The starting design is a 64-residue helical minibinder against a thioesterase domain-containing protein from Clostridia.

Target sequence: MKKKGVLPLLNPTFKECSFEKKELTLAFKVMDWELNPEGGLHGGMIVSGFDITFGLLCHYFSQPNMVCTVNLSTTFIQPVLPSDTVEYHARIISQGKNVVAMTGEAQLKRGNILAATASTTFMILNKILEIPNKNDSLVKI

Starting binder: MTDDEAAEFLAQLDDASDQGEFKLLIDFLIRILAEPDDDSDARISELLTEARRRRLRRYRRRHR

The predicted pose of the binder on its target:
């Protein structure tokens, strides 16, 4: 059975990133199946866009450790319409030994329209992503 | 993903700055996870392991 996740269904594209600022921006084009009955982007889809963007950002800066979402709080500000592209801007604001705090904004590509904001906390797990290695492993970072 | 594509990706990572590596890994993850490929998890795991080994070797050369 093929492994499918939320990422292929939402089809994000890379927009920009900054290693120095610990920032990532992904763009998600609104698809018809994501709309609520009133014709706007379902709020749950906005939450998913944030979680994907935060997840990739947090994972990169927490390698090789696994991470998981502890909380994600989203405030919906403006409706997102069909044919919109939503840009999710994410930034690490604090990275501790076990916890990463991040903030983000969802902005519409058609202007300076702020559609939503979010804040989140991820946990850095002591469990390391173990990738099978046919040769002896070097010292892991 | 083909063996040639994997080799090119690793070569790009070998030459990348921290900013370049960040971009390449995010770009790679988005592309690979969006593809309908039956064996992508195992290949991704092997590729990420090799990428990590190469980063460790570069660190050792600079700080020997």

Structures and binding effects here are all computed from predicted interfaces, and none is measured.

The binder lies against the target mainly through its second helix. Binder F22 sits among target C17, S18, F19, E23, L57, Y60 and F61. Nearby, binder Q19 hydrogen-bonds to the backbone of target C17 and F19, and binder E21 to target Y60. Binder L25, I26, L29 and I30 cover a nonpolar surface that includes target F14, L24, L56 and Y60. From the third helix, binder D41 forms a salt bridge with target K3.

Each variant mutates the baseline, the best binder so far, and is compared with it.

## Variant 1

Is F22L+I26T+R52I predicted to be positive, negative or null for affinity?

Negative, most likely. The model cannot place this binder reliably. Leucine lacks the ring that F22 sets against target Y60 and F61, and threonine is smaller and more polar than I26, which meets target F14, L24 and L56. Either could loosen the nonpolar center, while binder R52 only grazes the target to begin with.

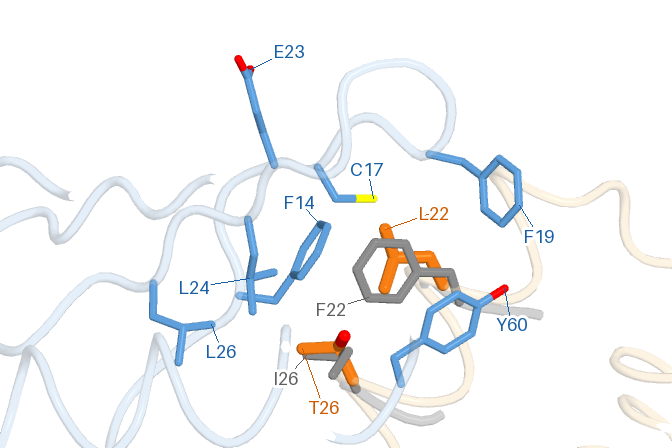
F22L and I26T near target F14, L24 and Y60, with old side chains gray, new ones orange and target residues blue. The close-ups each come from a single predicted structure, whose polar contacts are dashed; some don't hold up in repeat predictions, and the text doesn't count them.

## Variant 2

How would D18Y+F22L+K23W+L33A change the interaction?

It is predicted to weaken it greatly, leaving no dependable binding position. Besides losing the F22 ring, the binder puts bulky aromatics beside target F19 and F14 and shortens the side chain that reaches target L7. Their separate effects are unknown.

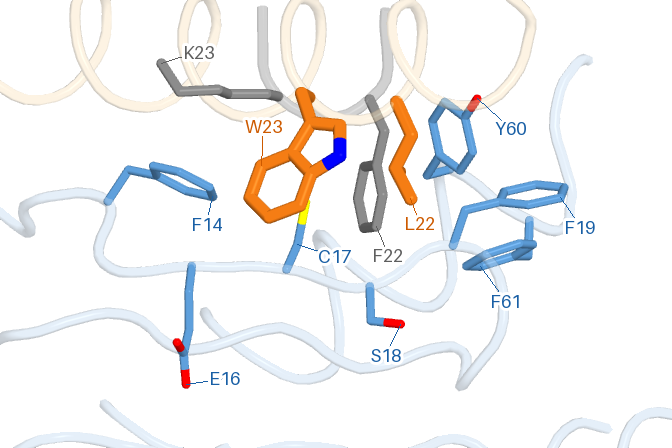
F22L and K23W near target F14, F19 and Y60.

## Variant 3

Is Q19L+L25S+T49L expected to bind worse?

Yes, much worse, and its placement is uncertain. Leucine cannot make Q19's side-chain hydrogen bonds to the target backbone, and serine offers target Y60 little nonpolar surface. Both are plausible costs, while the effect of T49L near target I131 is unclear.

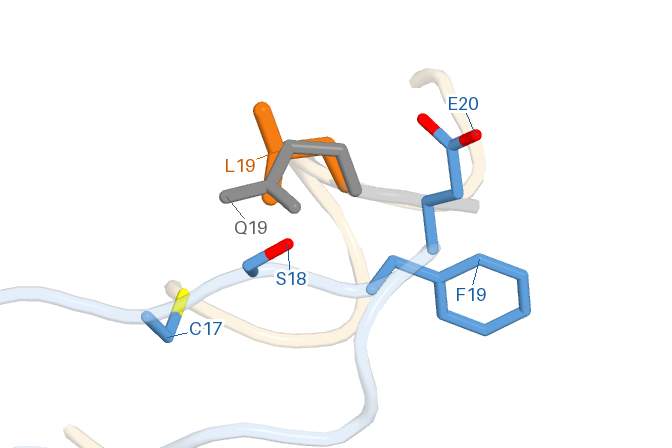
Q19L beside target C17, S18 and F19.

## Variant 4

Does Q19K+L29F+R52L cost any predicted binding?

Yes, a great deal, and no convincing complex emerges. Lysine can donate hydrogen bonds but, unlike glutamine, cannot accept them, which may suit the backbone of target C17 and F19 poorly. Phenylalanine at binder position 29 could also crowd target L56.

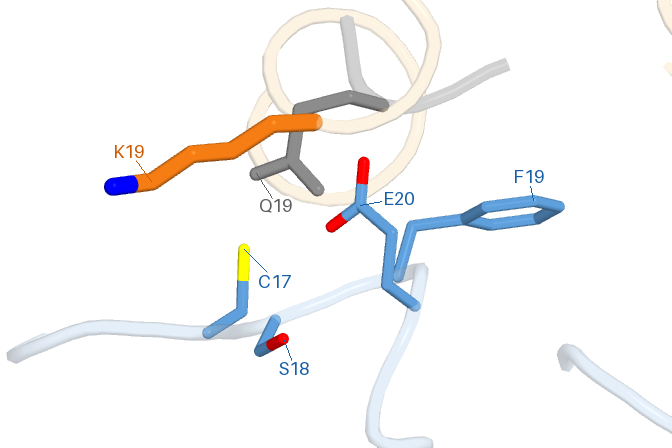
Q19K beside target C17, S18 and F19.

## Variant 5

Should F22L+L25M+P36G+L56M be rated positive, negative or null for predicted affinity?

Negative, most likely. The binder settles in a different position, with L22 making no lasting contact and M25 meeting target F14 instead of Y60. Binder G36 only brushes the target, and M56 stays clear. The rearrangement suggests that the original side chains at 22 and 25 help hold the helix in place.

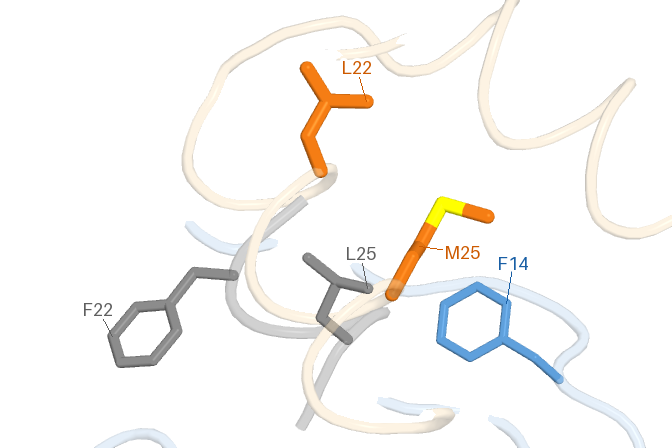
F22L and L25M near target F14, with the old binder laid onto the new pose.

## Variant 6

What would F22S+L33F+A34P do to the interaction?

The model expects it to weaken sharply and finds no reliable fit. Serine would leave F22's pocket largely empty, proline may disrupt the end of the second helix, and F33 adds bulk near target L7.

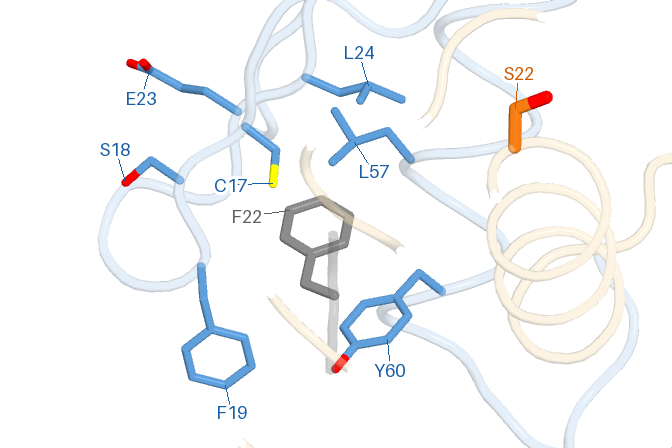
F22S near target C17, F19 and Y60, with the variant laid onto the earlier design's pose.

## Variant 7

Is D27L+L29E+A34N+L47V going to bind worse in the model?

No, better. Where binder A34 only grazes target P8, N34 hydrogen-bonds to target N11 and the backbone of P12. Binder L27 offers target F14 a nonpolar neighbor in place of a charge. Binder E29 still touches target L56, V47 stays out of the interface, and I30 loses touch with target P12.

N34 and L27 are plausible sources of the gain, though neither is tested alone. All four mutations enter the baseline.

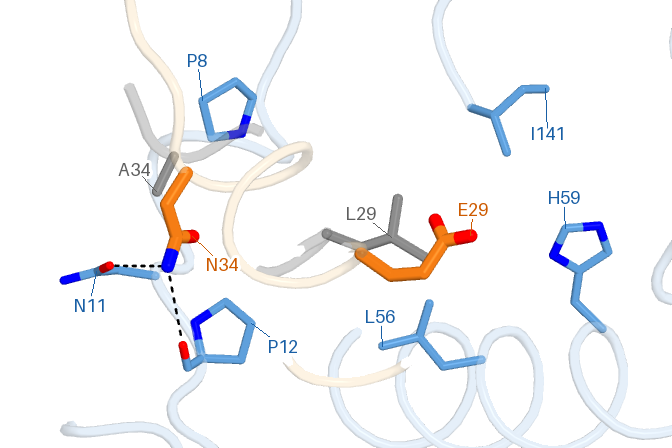
A34N and L29E near target N11, P12 and L56.

## Variant 8

Is any binding expected to be lost with F22K+L33V+E46D?

Yes, a large amount, and the model cannot settle on a placement. Lysine would bring a charge into the aromatic pocket at target Y60 and F61, which seems the likeliest problem. The other mutations shorten side chains near target L7 and K134.

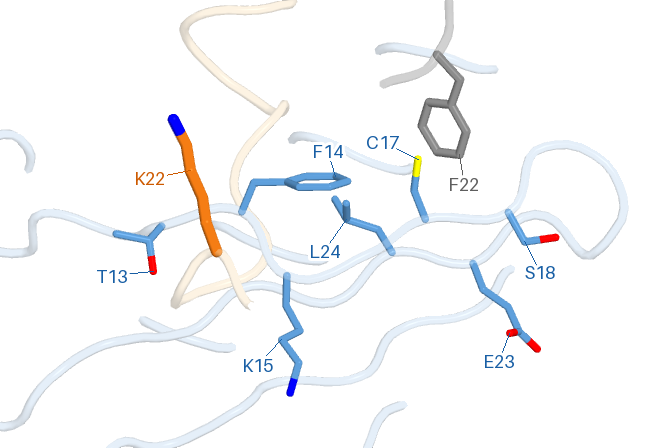
F22K near target F14, C17 and E23, with the variant laid onto the earlier design's pose.

## Variant 9

Does F22E+D41N+E46D rate as positive, negative or null for predicted affinity?

Strongly negative, most likely, with no trustworthy docking. Glutamate would be costly to bury in F22's pocket and could be repelled by target E23. D41N also removes the charge that pairs with target K3.

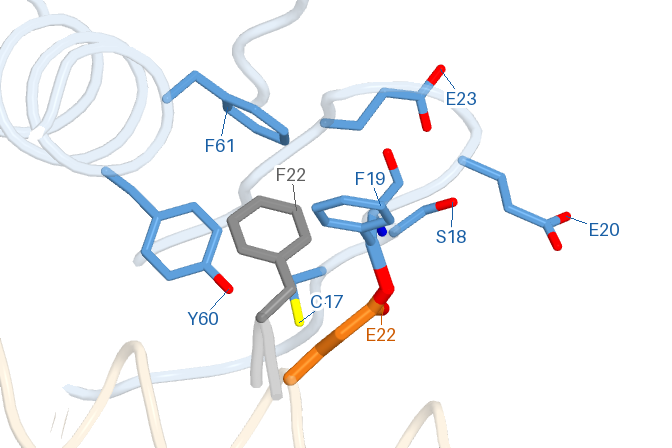
F22E near target F19, E23, Y60 and F61.

## Variant 10

How would D18K+L33I+D38N+D41E affect the interaction?

It likely wouldn't change it, according to the prediction. Binder K18 still rests against target F19, and E41 keeps the salt bridge to target K3. Binder I33 sits more snugly against target L7, P12 and L56, while N38 eases away from target K2. These positions seem tolerant, or small effects cancel. The baseline stays.

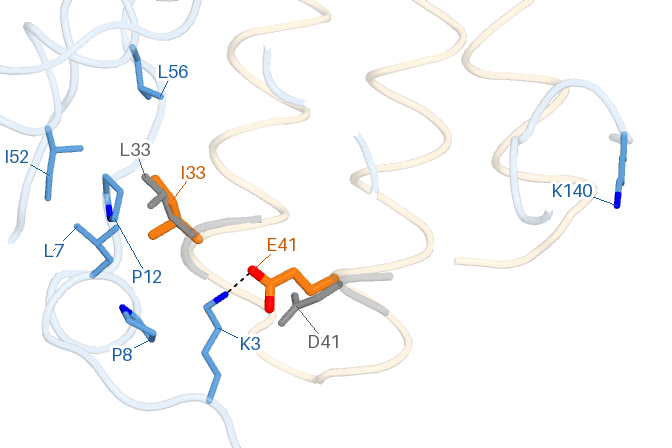
L33I and D41E near target K3, L7, P12 and L56.

## Variant 11

Is F22N+E29I+D41E predicted to bind worse?

Yes, far worse. The binder adopts another orientation, in which N22 hydrogen-bonds to the backbone of target F19 but gives up the ring's broad contact. Binder I29 now reaches target F14 and L24 as well as L56, and E41 loses target K3. Since variant 10 tolerates D41E, the other mutations are the stronger suspects.

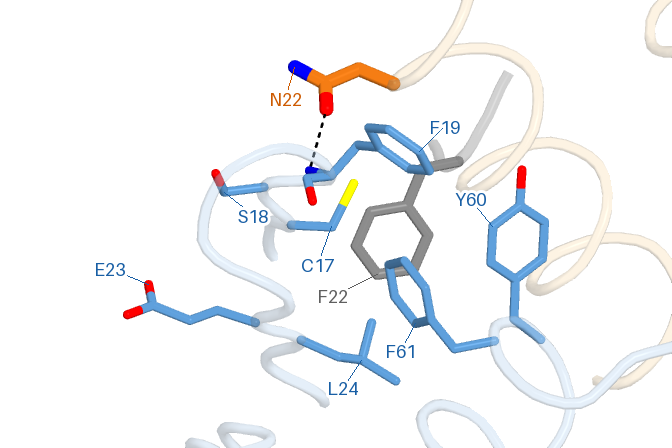
F22N near target F19, Y60 and F61.

## Variant 12

Does F22W+K23L+D41W+S45L carry a cost in computed binding?

Yes, a heavy one, and the binder has no clear resting place. Tryptophan is aromatic but may be too large for F22's pocket. The variant also replaces binder K23, which lies along target F14 and C17, and removes the salt bridge to target K3.

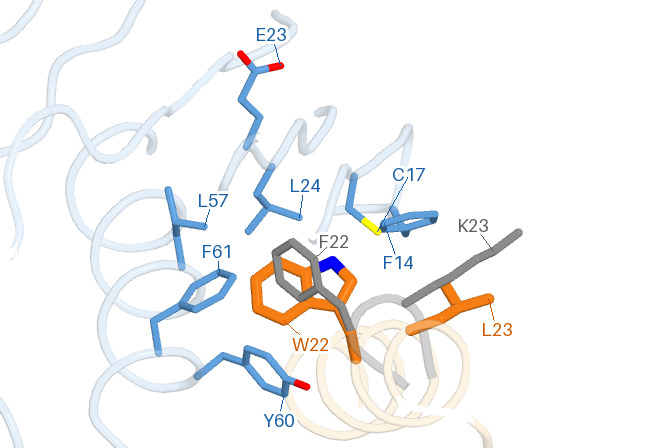
F22W and K23L near target F14, C17 and Y60.

## Variant 13

For predicted affinity, is D15N+D41R+S45R positive, negative or null?

Positive, most likely. None of the new side chains holds a lasting contact, and the salt bridge to target K3 disappears. The binder moves somewhat, and its R52 gains a hydrogen bond to target Q63. The added positive charge may favor that position, but the contacts do not fully explain the gain. All three mutations join the baseline.

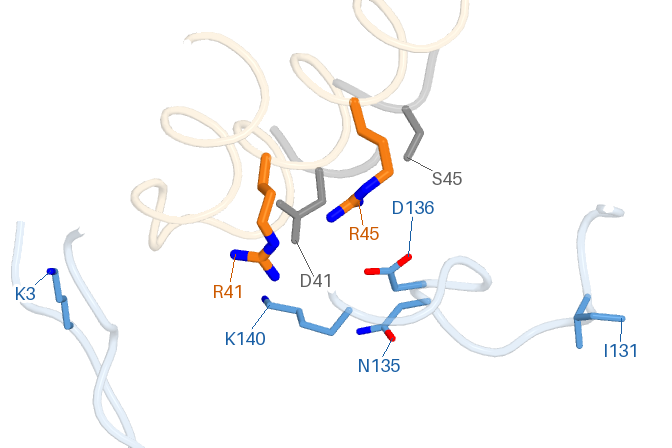
D41R and S45R with target K3, D136 and K140.

## Variant 14

How would the interaction respond to F22Y+K23Q+L25K+P36Y?

It is expected to weaken greatly, although most contacts survive. Binder Y22 keeps the pocket and hydrogen-bonds to the backbone of target E23, while Q23 stays against target F14 and C17. Binder Y36 meets target L9 instead of K3.

Binder K25 still touches target Y60 and bonds to target Q63, while binder R52 loses its own bond to Q63. That exchange, or a charge against Y60, may hurt, but the size of the drop is unexplained.

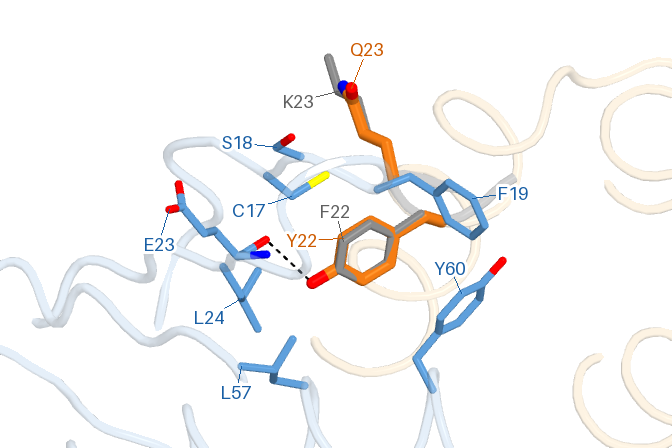
F22Y and K23Q near target C17, E23 and Y60.

## Variant 15

Will K23M+I30W+P36E+R55H bind worse, by prediction?

Yes, much worse. Binder W30 contacts target P12 and L56 rather than F14, the binder slides, and N34 loses its hold on target N11 and P12. Binder M23 and E36 keep their predecessors' partners, and H55 adds target Y60. The bulky tryptophan may be pushing the helix out of place.

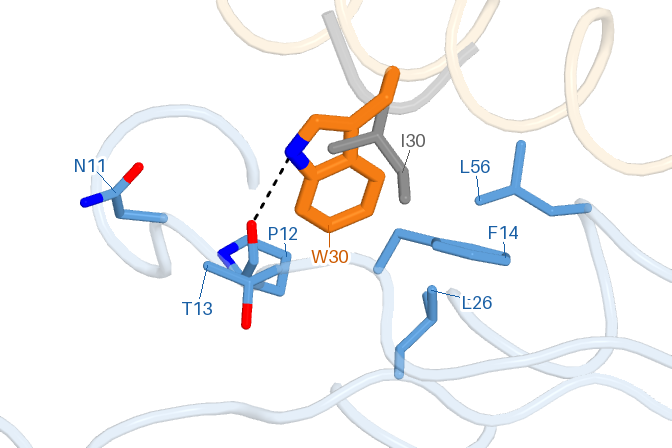
I30W near target P12, F14 and L56.

## Variant 16

Does F22Y+N34H+R52L give up any predicted binding?

Yes, binding is lost, with some movement of the binder. Y22 again fills the pocket and bonds to the backbone of target E23, and H34 bonds to target N11 and P12. However, L52 cannot make R52's hydrogen bonds to target H59 and Q63. That is the clearest loss, though a cost from tyrosine's hydroxyl remains possible.

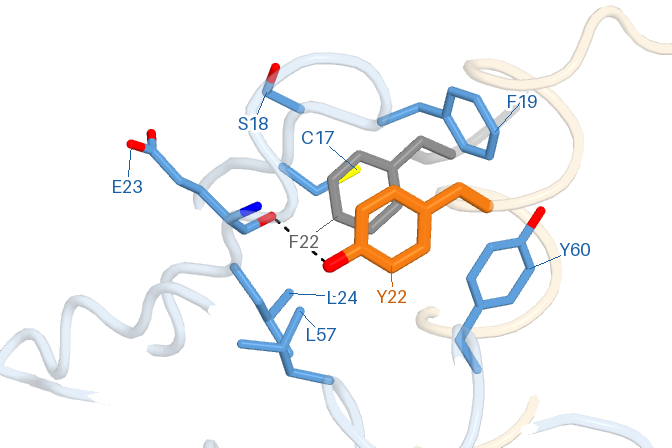
F22Y near target F19, E23 and Y60.

## Variant 17

Would D18L+Q19E+L27D+E35M be positive, negative or null for computed affinity?

Strongly negative, most likely. Binder E19 keeps a backbone hydrogen bond to target F19 but loses the one to C17, perhaps because a carboxylate cannot donate. Binder D27 scarcely reaches target F14, and as the binder shifts, N34 loses its bond to target P12. Binder L18 still meets target F19, and M35 stays clear.

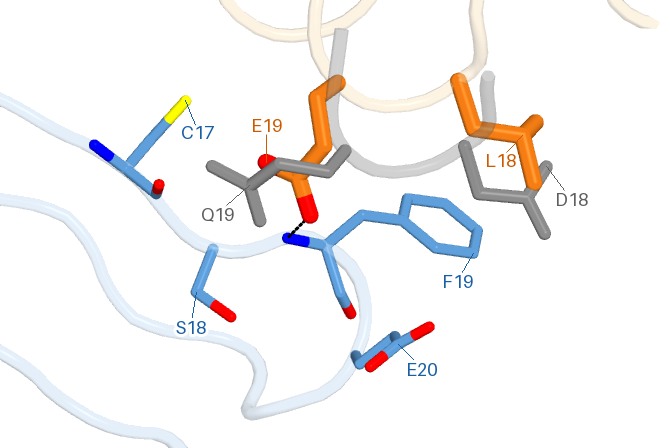
Q19E and D18L beside target C17, S18 and F19.

## What the predictions favor

The best design is variant 13, which carries D15N+D27L+L29E+A34N+D41R+S45R+L47V relative to the start. It has a confidently modelled interface and is predicted to bind far better than the starting binder.

Final binder: MTDDEAAEFLAQLDNASDQGEFKLLILFEIRILNEPDDDSRARIREVLTEARRRRLRRYRRRHR

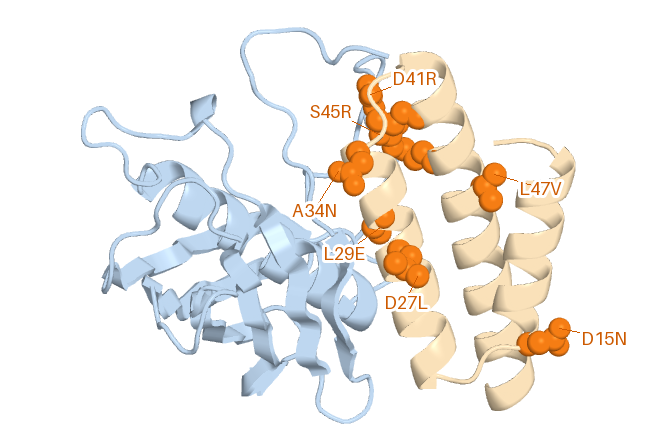
The final complex, with the target pale blue, the binder pale orange and side chains that differ from the start as orange spheres.

Because mutations always come in groups, preferences at single positions are inferences. The predictions favor phenylalanine at binder position 22, in the pocket bounded by target C17, F19, Y60 and F61. Every variant that replaces it fares worse, even with tyrosine or tryptophan. They also favor medium-sized aliphatic residues at binder 25, 26, 27 and 30, covering target Y60, L56, L24 and F14, with K23 retained alongside.

Around that center, the favored binder residues are hydrogen-bonding ones: Q19 for the backbone of target C17 and F19, E21 for Y60, N34 for the N11–P12 loop, and R52 for H59 and Q63. The salt bridge to target K3 appears dispensable, and binder positions 18 and 38 seem tolerant. The changes to avoid are small, polar or charged residues at binder 22, extra bulk at 30, an acid at 27, and loss of the amide at 19 or the arginine at 52.